Interviewer: The target is a peptidyl-prolyl cis-trans isomerase from Geodermatophilaceae: MGEKPEVPASEEPAPDELVVEDVVVGDGAEAVEGTTAEVKYVGAFYETGEEFDSSWNQGEDYTIPVPLGQGRVIPGFEQGIEGMQVGGRRVVTIPSDLGYGPSGQGPIPGDATLVFVIDLVEVVG

The starting minibinder is: QSVREVMEEFLSTLSEDERRLFYLFFGPEELEEEGLSEEEKLEILEDKMEYFKEFLEKQKKKKNQ

A model of the two together, with the target as the first chain:
């Protein structure tokens, strides 16, 4: 849990729906709508495993507050966090419809399938 | 000033790491909803930029503690 995860490349067809896989099921507070999840993440492209973003680059103690139920982050990221428990790690595979769509954003091309590995560090509220 | 020009100007004030975080908080589909005027799109963008500026201020306080 204290180590930055790596995302492998995949030769499998990209899923057309959100896929959530628990690597570690936490035993702490549950992230639900109306709370704020403090998370760490790595974001990578599904096919290549190439990282495009990571909170880990900011330091071991750096977390991102994600208010759940407010639409403040891309939909697949928020949906992947809901139901996690503190201490958990999830691999969330996000189809482009729940990510950056056909247009993409910045370094992310259109129609990209994304993989986020998300650690839930704390639930506030 | 167009929505694109406002967003590009804002992004130019951010570091590369900050831009990556902004992209997490800003899905493009909210501006691509059919029926939105340019003025309505700008209002949405301004709300997102304001939220993100506050987020950055909070994160700076964490690092300084």
């Amino acid at each position: 849990m204290g180590e930055k995860p790596e995302v492998p490349a995949s030769e499998e067809p990209a899923p057309d729906e959100l896929v959530v896989e628990d690597v570690v099921v936490g035993d702490g507070a549950e992230a639900v709508e109306g709370t704020t999840a403090e998370v760490k993440y790595v974001g990578a492209f599904y096919e290549t495993g190439e990282e495009f973003d990571s909170s880990w680059n900011q330091g071991e103690d750096y977390t991102i507050p994600v208010p759940l139920g407010q639409g403040r982050v891309i939909p697949g990221f928020e949906q992947g966090i809901e139901g996690m428990q503190v201490g958990g790690r999830r691999v969330v595979t996000i189809p482009s419809d729940l990510g950056y769509g056909p247009s993409g954003q910045g370094p992310i091309p259109g129609d990209a399938t994304l993989v986020f590995v998300i650690d839930l560090v704390e639930v506030v509220g | 000033q167009s929505v694109r020009e406002v967003m590009e100007e804002f992004l130019s004030t951010l570091s590369e790491d900050e831009r990556r975080l902004f992209y997490l908080f800003f899905g493009p589909e909210e501006l691509e909803e059919e029926g939105l005027s340019e003025e309505e799109k700008l209002e949405i963008l301004e709300d997102k930029m304001e939220y993100f500026k506050e987020f950055l201020e909070k994160q700076k306080k964490k690092k300084n503690q």

Designer: All structures and changes in binding here are computed, not measured.

Interviewer: What happens with D to N at position 17, G to S at 27 and E to Q at 29?

Designer: Predicted affinity rises, making this the working design. Binder S27 and Q29 replace residues that only graze the target, and both hydrogen-bond to its G99 backbone. Q29 also bonds to the D97 backbone and rests against Y100 and G101. These gains plausibly outweigh position 17's lost bond to target Q58.

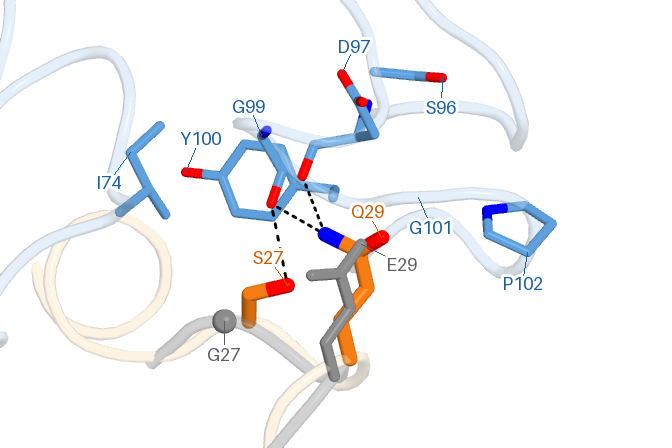
E to Q at 29 and G to S at 27 near target D97, G99 and Y100, with old side chains gray, new ones orange and target residues blue. These views use one predicted model apiece and draw its polar contacts as dashes; a bond that most other predictions lack is treated as absent in the text.

Interviewer: And F to I at position 26 with K to I at 62?

Designer: The mutant ranks lower and is dropped. Binder position 26 keeps its backbone bond to target Q105, but isoleucine at 62 cannot make lysine's salt bridge with target E38. The bonds to target G99 also disappear, so either loss may matter.

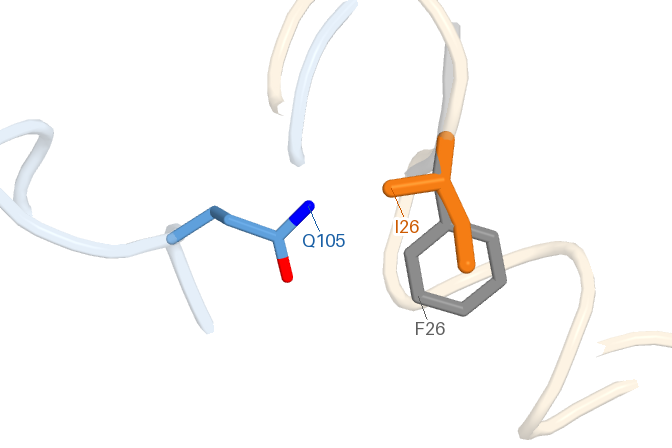
F to I at 26, with target Q105.

Interviewer: How about R to S at position 20 and Y to F at 51?

Designer: The calculation disfavors them, so neither stays. Binder F51 still lies against target R72, but the short serine hardly reaches target D53, where arginine packed. Binder F26 also loses its bond to Q105.

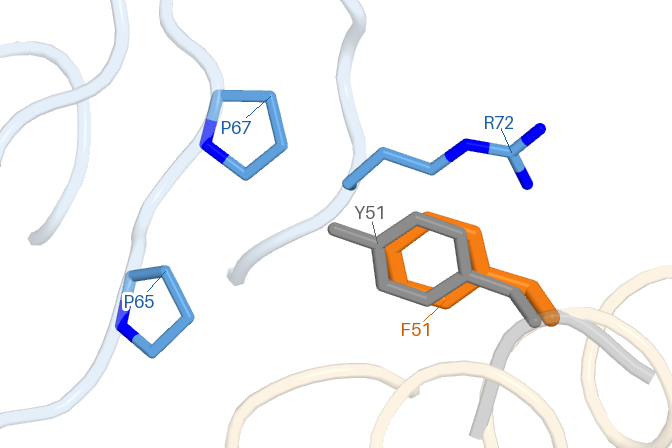
Y to F at 51, with target P65, P67 and R72.

Interviewer: What of R to M at position 20, L to Y at 24 and F to D at 26?

Designer: Predicted affinity falls sharply, and the working design stands. Binder L24 nestles among target Y41, V73, F77 and F116, bonding backbone to backbone with I74. Tyrosine gives all that up and touches D53 instead, suggesting it fits this hydrophobic pocket poorly. M20 adds packing against target F52 and P107, while D26 loses the Q105 bond, so the blame may be shared.

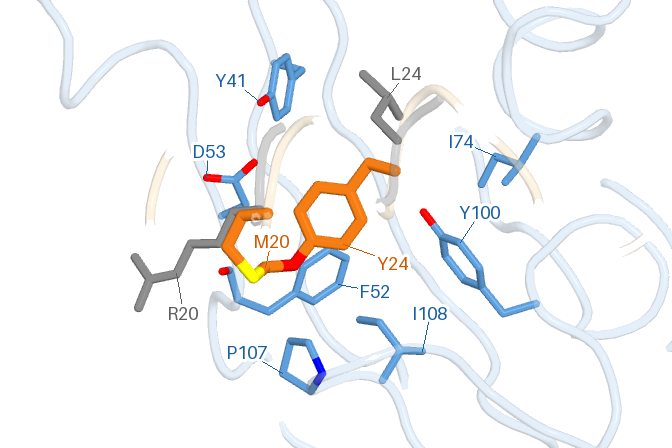
L to Y at 24 and R to M at 20, with target Y41, F52, D53, I74 and P107.

Interviewer: Next, D to E at position 47 and K to L at 63?

Designer: The predicted effect is positive, and both carry forward. Binder E47 preserves the salt bridge to target R72. In helix 4, L63 replaces a lysine lacking any lasting contact and leans on target Y62, a ring that suits a nonpolar partner.

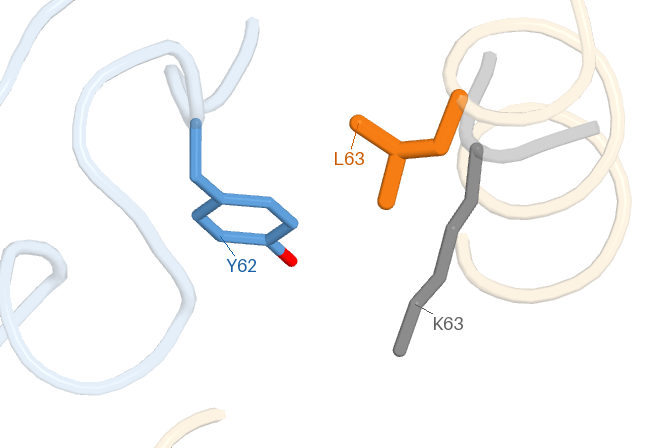
K to L at 63, with target Y62.

Interviewer: What about F to I at position 55 and Q to E at 59?

Designer: This pair ranks lower and is set aside. Binder I55 keeps target P65 but loses I64. E59 still bonds to target Y62, but not to the T63 backbone, perhaps because glutamate lacks glutamine's hydrogen-bond donor.

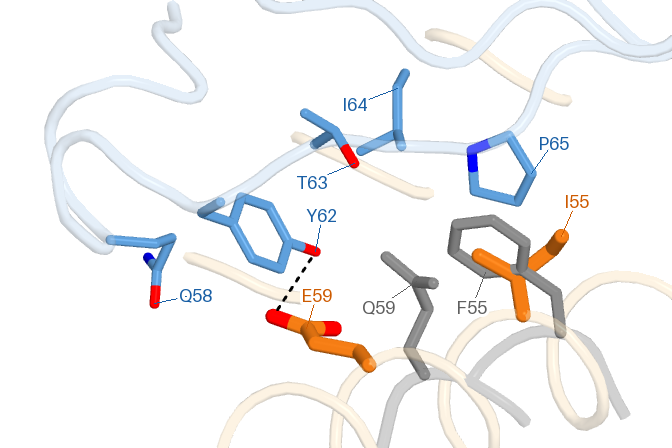
Q to E at 59 and F to I at 55, with target Y62, T63, I64 and P65.

Interviewer: And F to T at position 25 with E to Q at 47?

Designer: Predicted affinity drops, so the working design is unchanged. Binder F25 packs against target V73, which the smaller threonine only brushes. Neutral Q47 also forfeits the salt bridge to target R72.

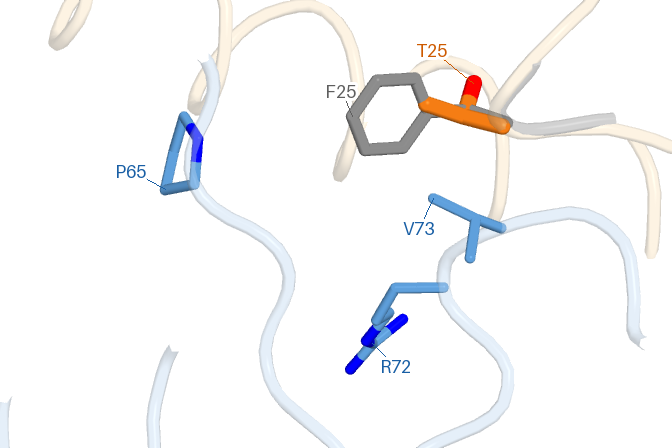
F to T at 25, with target P65, R72 and V73.

Interviewer: How do L to I at position 31 and F to L at 55 fare?

Designer: The calculation favors them, and both are kept. The direct contacts don't explain why: binder position 31 has no persistent contact either way, and L55 retains target P65 while losing I64. Elsewhere, binder N17, F25 and K48 pick up contacts with Q58, R72 and G71 respectively, so the benefit may be indirect.

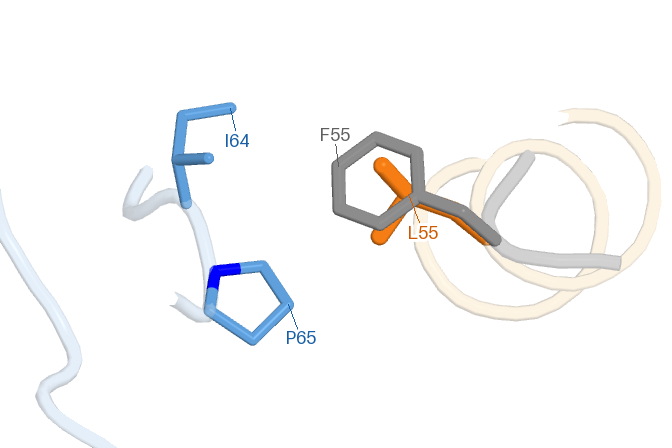
F to L at 55, with target I64 and P65.

Interviewer: What about M to K at position 7 and E to K at 57?

Designer: This mutant ranks higher and becomes the working design. From helix 1, binder K7 hydrogen-bonds to target Q105, which methionine did not engage, and binder Y23 gains packing against Y100. Position 57 stays out of contact, though added positive charge might suit this acidic target.

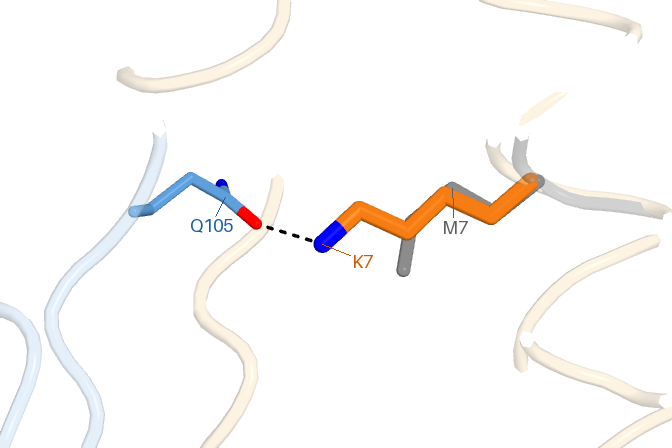
M to K at 7, with target Q105.

Interviewer: And N to T at position 17 with Y to Q at 51?

Designer: The predicted effect is negative, and neither is retained. Binder T17 largely withdraws from target Q58. Q51 adds a hydrogen bond to target R72, but binder E47's salt bridge to that arginine vanishes, possibly a poor trade.

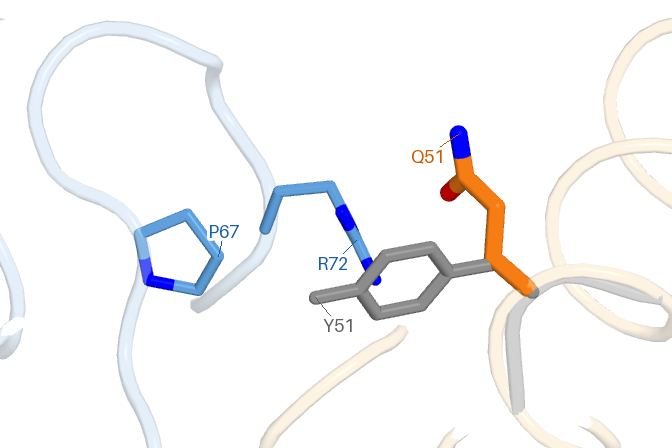
Y to Q at 51, with target P67 and R72.

Interviewer: What comes of E to D at position 47, K to E at 48 and L to K at 63?

Designer: Predicted affinity falls, so they are discarded, even though binder D47 and E48 both form salt bridges with target R72. Position 48 loses its bond to the G71 backbone, and K63 swaps packing on target Y62 for a bond to Q58. Those losses may outweigh the better charge match.

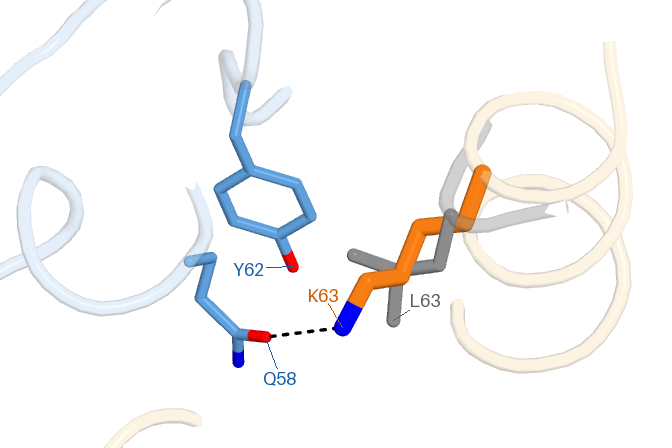
L to K at 63, with target Q58 and Y62.

Interviewer: How about E to D at position 47, Q to F at 59 and K to R at 62?

Designer: The mutant is disfavored by the calculation and left behind. Both salt bridges, to target R72 and E38, survive. Binder F59 spreads over target Y62, I64 and P65 but sacrifices glutamine's hydrogen bonds, and R62 loses the bond to T63's side chain. Extra packing apparently doesn't compensate.

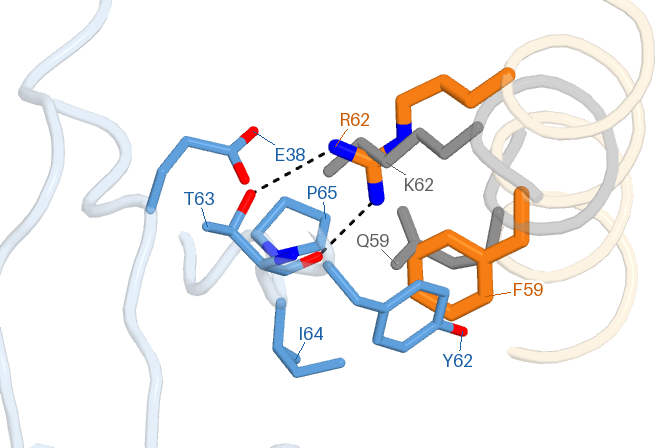
Q to F at 59 and K to R at 62, with target E38 and Y62 through P65.

Interviewer: And F to Y at position 25 with L to V at 55?

Designer: Predicted affinity is about level, so the working design remains. Binder Y25 keeps target V73 and exchanges packing on I64 and R72 for a bond to the P65 backbone. V55 still touches P65. Gains and losses may cancel.

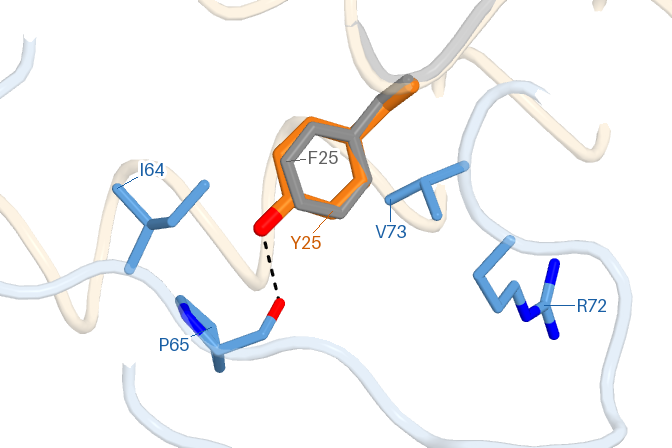
F to Y at 25, with target I64, P65, R72 and V73.

Interviewer: What about E to L at position 32 and Q to H at 59?

Designer: They rank far lower and are not adopted. Binder L32 cannot replace glutamate's hydrogen bond to target S103. H59 keeps its bond to the T63 backbone but loses the one to Y62, and binder K62 lets go of that backbone. Polar contacts thus weaken in separate regions, and either could be responsible.

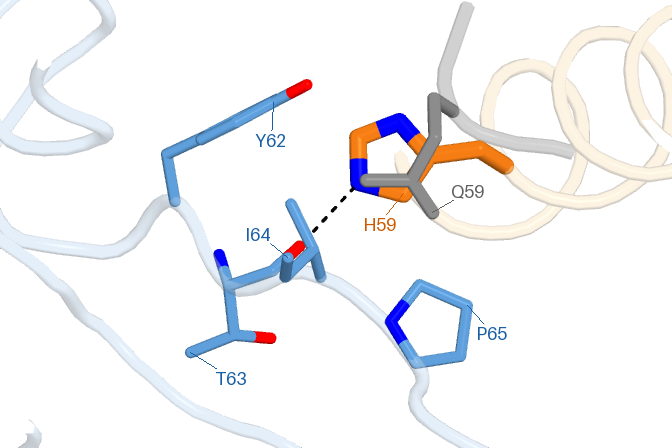
Q to H at 59, with target Y62 through P65.

Interviewer: And L to Q at position 21 with F to L at 25?

Designer: The predicted effect is strongly negative, so both are rejected. Binder L21 and F25 jointly cover target I64. Q21 bonds to Y62 instead, while L25 leaves I64 and scarcely meets R72 or V73. Uncovering this hydrophobic patch is the likely cost.

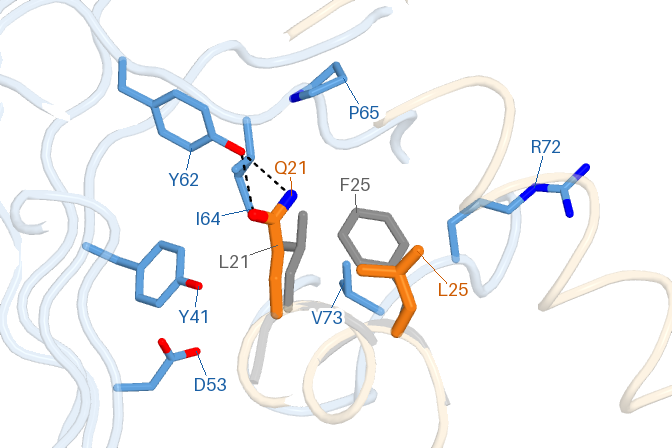
L to Q at 21 and F to L at 25, with target Y62, I64, R72 and V73.

Interviewer: What happens with E to Y at position 47 and Q to E at 59?

Designer: Predicted affinity falls, and neither carries forward. Binder Y47 packs against and hydrogen-bonds to target R72, but offers no salt bridge. E59 bonds to target Y62 yet again misses the T63 backbone.

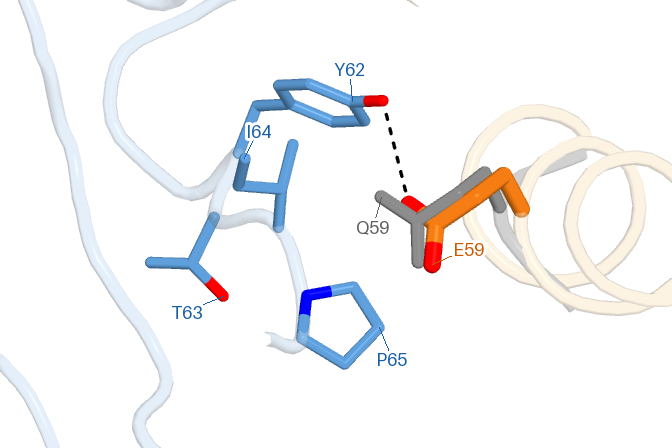
Q to E at 59, with target Y62 through P65.

Interviewer: Which design comes out best overall?

Designer: The working design that gained K7 and K57. It ranks far above the start, with a confidently predicted interface. Its sequence is: QSVREVKEEFLSTLSENERRLFYLFFSPQEIEEEGLSEEEKLEILEEKMEYFKELLKKQKKKLNQ

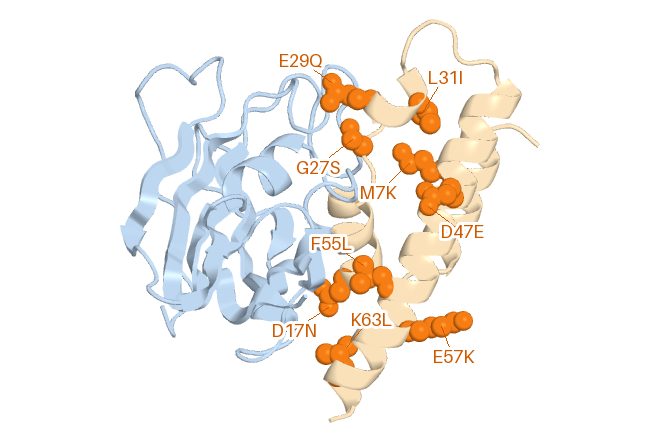
The final complex, with the target pale blue, the binder pale orange and side chains that differ from the start as orange spheres.

Interviewer: So what does this target want from a binder?

Designer: The predictions favor a hydrophobic center on binder helix 2: leucine at 24 in the pocket of target Y41, F77 and F116, leucine at 21 on I64, an aromatic ring at 25 on V73, and Y23 along Y100 and Q105 through P107.

Around it, they favor hydrogen-bonding side chains facing the target's D97 to Q105 loop: binder S27, Q29, E32 and K7. On helix 4, they favor glutamate at 47 for target R72, glutamine at 59 for Y62 and T63, lysine at 62 for E38, and leucines at 55 and 63 against P65 and Y62.

They disfavor mutants that put tyrosine at 24, shrink 25, make 21 polar, remove the charge at 47 or 62, or replace E32 or Q59. Because mutations always come in groups here, each single-position preference is an inference.